Researcher: The target is a stress-response A/B barrel domain-containing protein from Pseudomonadota.

Target sequence: MIPNAKGADVSSISAAQRLNDELRAVGVERFTASDYKPGVVRHIVLFRYQDTVTAAQRQEITQRFLSLQKSQRNGARYIVSIDEGLQSSGEKADQGLQQGFLVTFRSEGDRNFYVGQPIVADPNFYDANHQAFKDFVGPLLARQGVLVFDYTVDQTASGA

Starting binder: MDEEEFIRRLRLFFKSFFKILRALIKALKISKNPEQVFKRIIDFISIQVENLEIIIELYLKSQ

Modeller: Every structure and binding outcome here is computed, not measured.

Researcher: Would the first trial, p.Lys19Val + p.Leu58Gln, change how the starting design binds?

Modeller: Yes, it is predicted to bind more weakly. Binder Lys19 loses its salt bridge to target Asp135, while Gln58 still rests against target Glu60. The lost charge pair is the likelier cause.

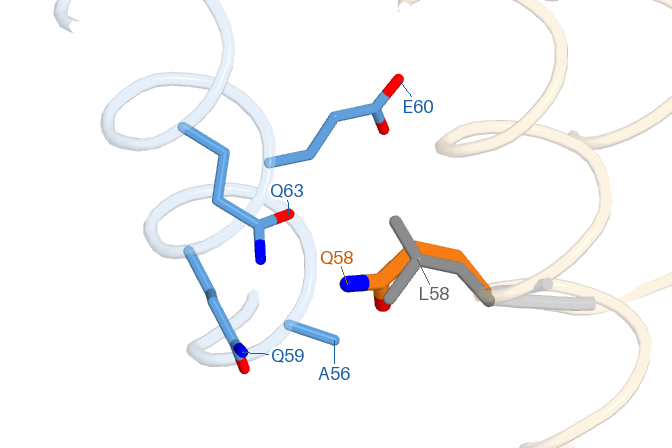
The p.Leu58Gln mutation near target Glu60 and Gln63, with the old side chain gray, the new one orange and target residues blue. Here and below, any dashes link polar atoms that lie close in one sampled model; the text counts only contacts that most of the models share.

Researcher: Does p.Arg9Gln + p.Gln48Glu weaken or strengthen the grip?

Modeller: It weakens the predicted grip greatly. The mutations alter a salt bridge to target Glu60 and a hydrogen bond to target Asn129, but the variant cannot be placed reliably, so the cause is unclear.

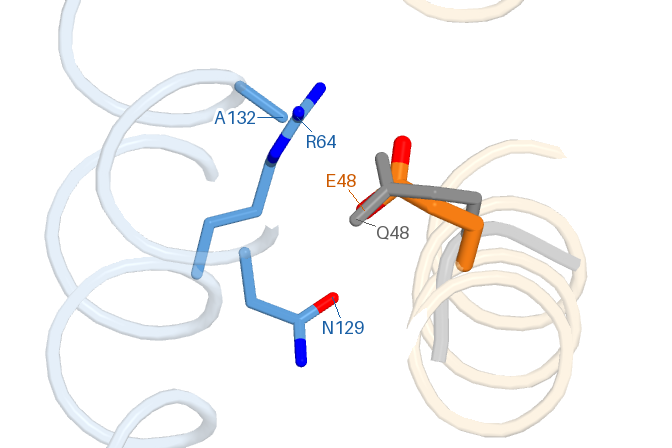
The p.Gln48Glu mutation near target Arg64, Asn129 and Ala132.

Researcher: Does p.Ser16His + p.Arg40Trp + p.Phe44Gln strengthen the hold?

Modeller: No, predicted binding gets much weaker, and the position is uncertain. Originally, binder Ser16 hydrogen-bonds to target Asp135, Arg40 binds a target loop's backbone, and Phe44 covers target Ala128 and Asn129. Any of these changes could be responsible.

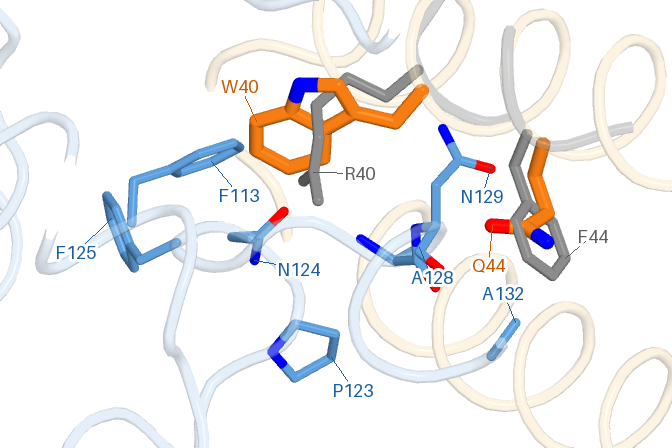
The p.Arg40Trp + p.Phe44Gln mutations, overlaid on the earlier pose, near target Phe113, Asn124 and Asn129.

Researcher: How does p.Phe13Val + p.Gln48Glu + p.Ile55Val change affinity?

Modeller: It probably lowers it sharply, again without a dependable pose. Binder Phe13 and Ile55 only graze the target beforehand. With p.Gln48Glu in two large losses, a charge beside target Asn129 is suspect, though not isolated.

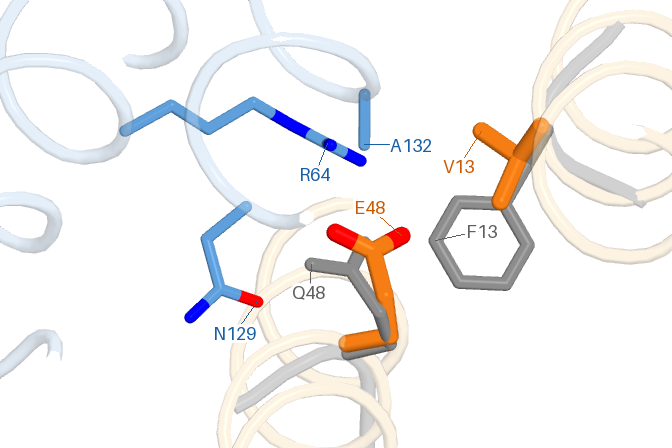
The p.Gln48Glu + p.Phe13Val mutations near target Arg64, Asn129 and Ala132.

Researcher: Would p.Arg9Tyr + p.Ala23Ile + p.Leu58Asn make any difference?

Modeller: Yes, weaker binding is predicted. The original residues meet target Glu60 and Pro123, but the new arrangement is too uncertain to explain the drop.

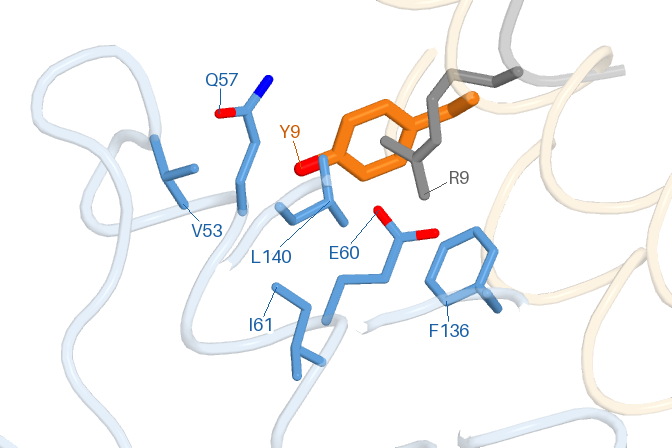
The p.Arg9Tyr mutation near target Gln57, Glu60 and Phe136.

Researcher: Is the grip weaker or stronger with p.Glu5Met + p.Phe44Lys?

Modeller: Much weaker in the prediction, with no trustworthy placement. Methionine cannot replicate binder Glu5's hydrogen bond to target Gln57, and lysine puts a charge where a ring covered target Ala128, plausibly a costly swap.

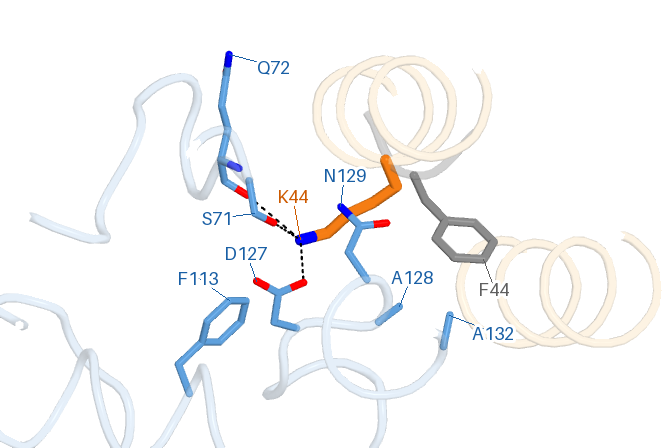
The p.Phe44Lys mutation near target Ala128, Asn129 and Ala132.

Researcher: Does p.Ile47Phe + p.Asn51Glu strengthen binding?

Modeller: Yes, predicted binding is far stronger. Binder Phe47 keeps isoleucine's contacts with target Lys70, Ser71 and Asn129, and adds Ser67 and Leu68. Binder Glu51 turns a simple contact with target Arg64 into a salt bridge and hydrogen-bonds to Ser67. Fuller packing and charge pairing may both contribute. This becomes the template, the design that subsequent mutations build on.

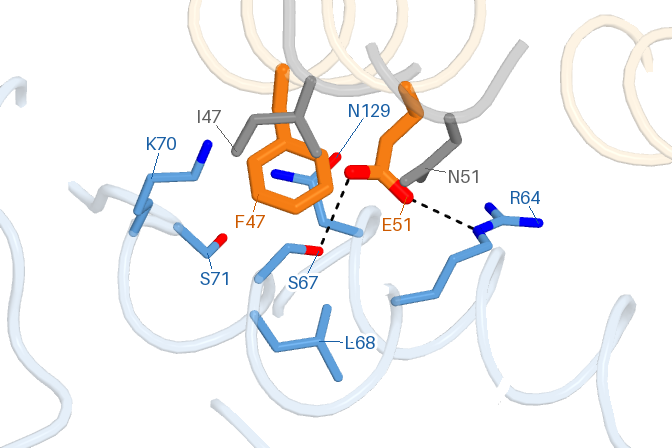
The p.Ile47Phe + p.Asn51Glu mutations near target Arg64, Ser67, Leu68 and Lys70.

Researcher: What does p.Arg40His + p.Phe47Tyr do to affinity?

Modeller: It probably leaves it unchanged, so the template stays. Binder Tyr47 trades some packing for hydrogen bonds to the backbone of target Ser67 and Leu68. Binder His40 loses arginine's bond to target Asn74 but also its closeness to positive Arg73. These effects may cancel.

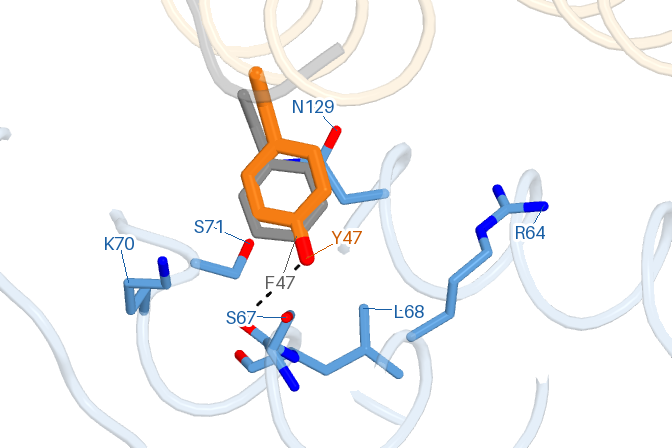
The p.Phe47Tyr mutation near target Ser67, Leu68 and Ser71.

Researcher: Would p.Ser16Ala + p.Ile20Val + p.Arg40Lys bind differently from the template?

Modeller: Yes, more strongly in the model, making it the new template. Binder Ala16 gives up a hydrogen bond to target Asp135 but nestles against Ala132 and Phe136, while Val20 keeps isoleucine's contacts. Binder Lys40 bonds to the backbone of target Pro123 and Tyr126, away from Arg73. Better nonpolar fit and less repulsion could each help.

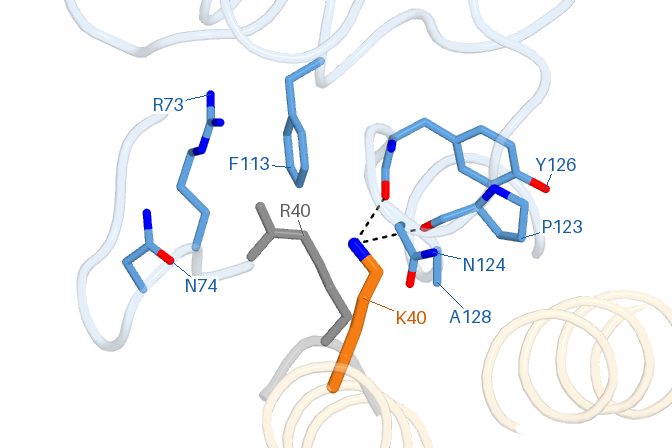
The p.Arg40Lys mutation near target Arg73, Pro123 and Tyr126.

Researcher: Does p.Glu5Tyr + p.Lys19Ala + p.Phe44Leu loosen or tighten the grip?

Modeller: It loosens the predicted grip considerably. Binder Tyr5 shifts its hydrogen bond from target Thr54 to Gln57, and Ala19 cannot pair with target Asp135. Binder Leu44 keeps target Ala128 but loses Asn129 and Ala132. Both the missing charge and the missing ring echo earlier losses.

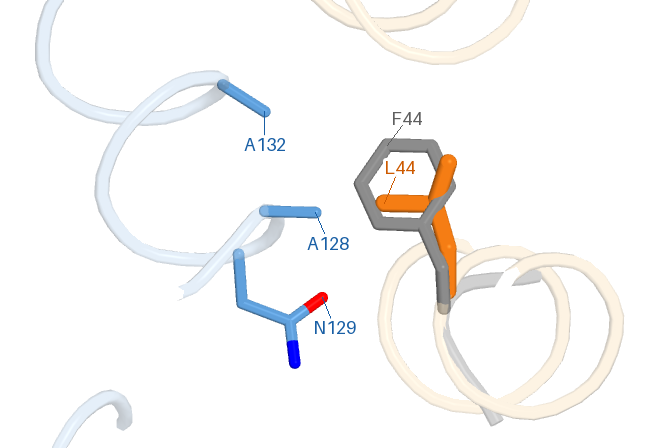
The p.Phe44Leu mutation near target Ala128, Asn129 and Ala132.

Researcher: Does p.Gln48Val improve the hold?

Modeller: No, computed binding gets much weaker. Valine cannot make glutamine's hydrogen bond to target Asn129, and neighboring binder Phe47 loses target Lys70 and Ser71. This single mutation suggests that Gln48 anchors this part of the helix.

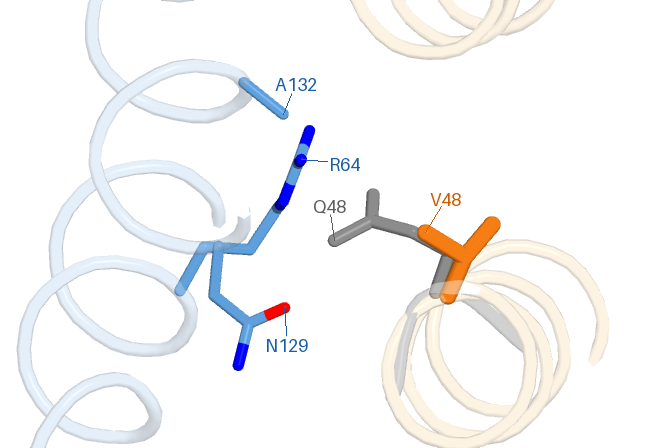
The p.Gln48Val mutation near target Arg64, Asn129 and Ala132.

Researcher: How does p.Arg9Ser affect affinity?

Modeller: It probably raises it, and the mutation joins the template. A hydrogen bond replaces the salt bridge to target Glu60, while binder Met1 reaches Glu60 and binder Phe13 reaches target Phe136. The small side chain may let the helix settle better, so that salt bridge appears dispensable.

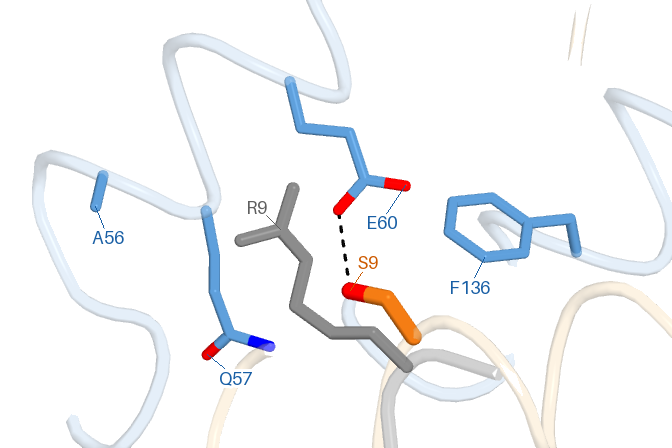
The p.Arg9Ser mutation near target Gln57, Glu60 and Phe136.

Researcher: Would p.Lys19Tyr + p.Phe47Leu + p.Glu51Asp alter binding?

Modeller: Yes, it is expected to be weaker. Binder Tyr19 forfeits the salt bridge to target Asp135, and Leu47 no longer reaches target Leu68. Binder Asp51 keeps both polar links to target Arg64 and Ser67, so the other two mutations look more responsible.

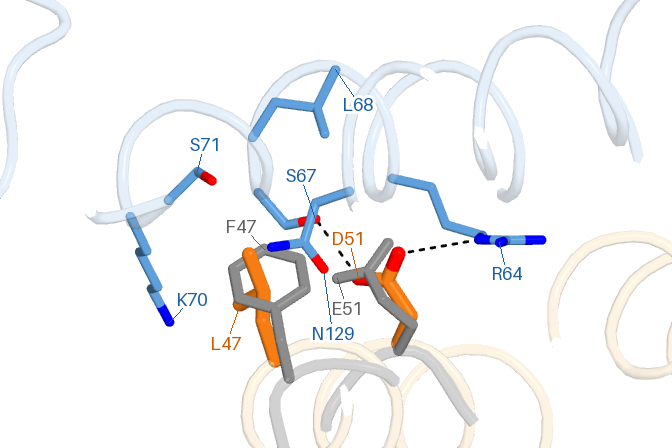
The p.Phe47Leu + p.Glu51Asp mutations near target Arg64, Ser67 and Leu68.

Researcher: Does p.Val49Lys + p.Glu50Asp + p.Glu51Asn weaken or strengthen the grip?

Modeller: It weakens the modelled grip. Binder positions 49 and 50 have no lasting target contact before or after. Neutral Asn51 keeps the hydrogen bond to target Ser67 but loses the salt bridge to Arg64, which suggests the negative charge matters.

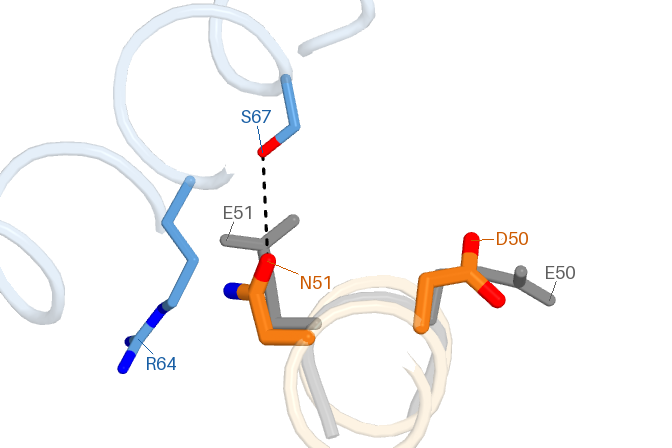
The p.Glu51Asn + p.Glu50Asp mutations near target Arg64 and Ser67.

Researcher: Does p.Glu5Lys strengthen the hold?

Modeller: No, predicted binding stays roughly where it is, and the template keeps Glu5. Lysine exchanges a hydrogen bond to target Thr54 for one to the Thr52 backbone and still touches Gln57. This edge seems to accept either charge.

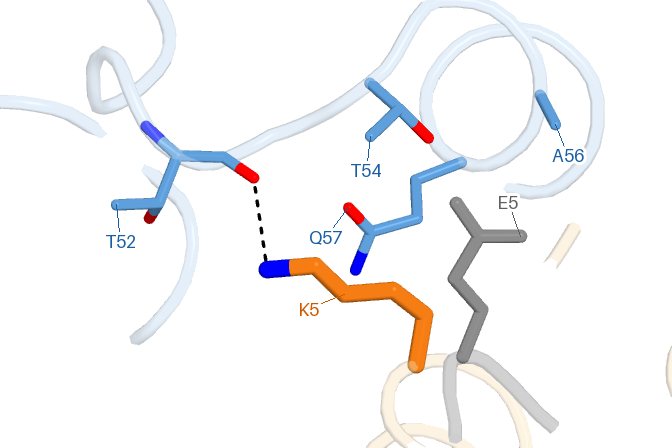
The p.Glu5Lys mutation near target Thr52, Thr54 and Gln57.

Researcher: How does p.Met1Asn change affinity?

Modeller: Probably hardly at all, and it is not kept. The binder's first residue loses its contact with target Glu60, which apparently contributes little.

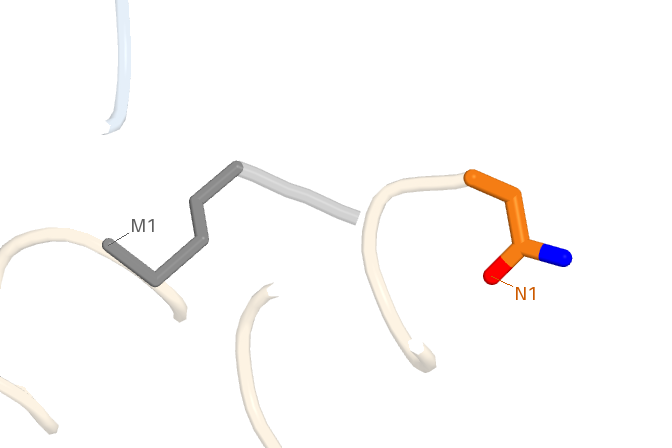
The p.Met1Asn mutation, with the old binder overlaid on the new pose and no target residue close enough to draw.

Researcher: Would p.Ala23Leu + p.Leu24Met bind any differently?

Modeller: No, essentially no differently in the prediction, so the template stands. Binder Leu23, like alanine, only brushes target Pro123 and Tyr126, while Met24 makes fuller contact with target Ala128. Extra bulk at this rim seems to bring little.

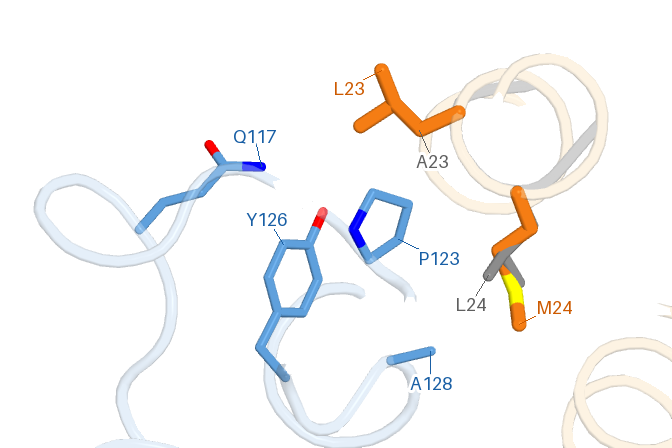
The p.Ala23Leu + p.Leu24Met mutations near target Pro123, Tyr126 and Ala128.

Researcher: Is the grip weaker or stronger with p.Ala16Leu + p.Val20Asp?

Modeller: It is predicted to be weaker. Binder Leu16 loses alanine's contact with target Ala132. Binder Asp20 loses target Ala128 and Gln131 and sits near the like charge of Asp135. Poorer fit and repulsion are both plausible causes.

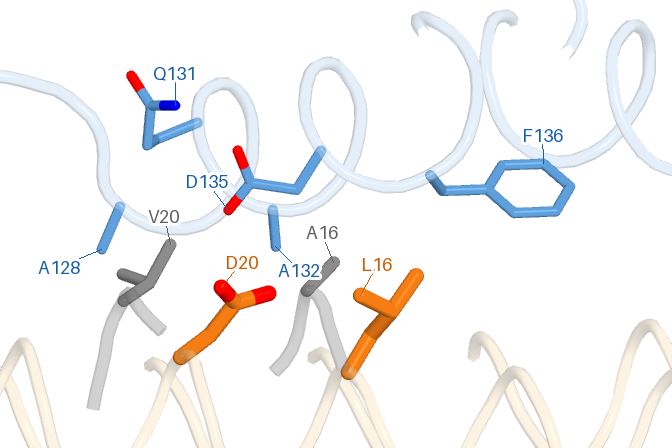
The p.Val20Asp + p.Ala16Leu mutations near target Ala132, Asp135 and Phe136.

Researcher: Which design comes out best overall?

Modeller: The template carrying p.Arg9Ser + p.Ser16Ala + p.Ile20Val + p.Arg40Lys + p.Ile47Phe + p.Asn51Glu. It is predicted to bind far more strongly than the start, with a confidently modelled interface.

Final sequence: MDEEEFIRSLRLFFKAFFKVLRALIKALKISKNPEQVFKKIIDFISFQVEELEIIIELYLKSQ

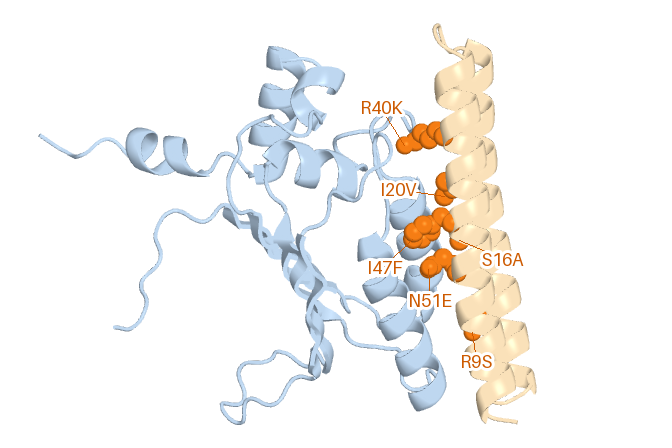
The final complex, with the target pale blue, the binder pale orange and side chains that differ from the start as orange spheres.

Researcher: What does this target want from a binder?

Modeller: On the binder's second helix, the predictions favor phenylalanine at 44 over target Ala128, Asn129 and Ala132, an aromatic ring at 47 beside target Leu68, and glutamine at 48 bonding to Asn129. They also favor an acid at 51 facing target Arg64, and accept lysine at 40 against the loop backbone.

On the first helix, they favor serine at 9 near target Glu60, compact nonpolar residues at 16 and 20 against target Ala132, and lysine at 19 paired with target Asp135. Binder positions 1, 5, 23 and 24 tolerate some change.

They disfavor replacing binder Gln48 or Phe44, removing the charges at 19 or 51, and placing an acid near target Asp135. Only the preferences at 9 and 48 rest on single mutations; the others are inferred from combinations.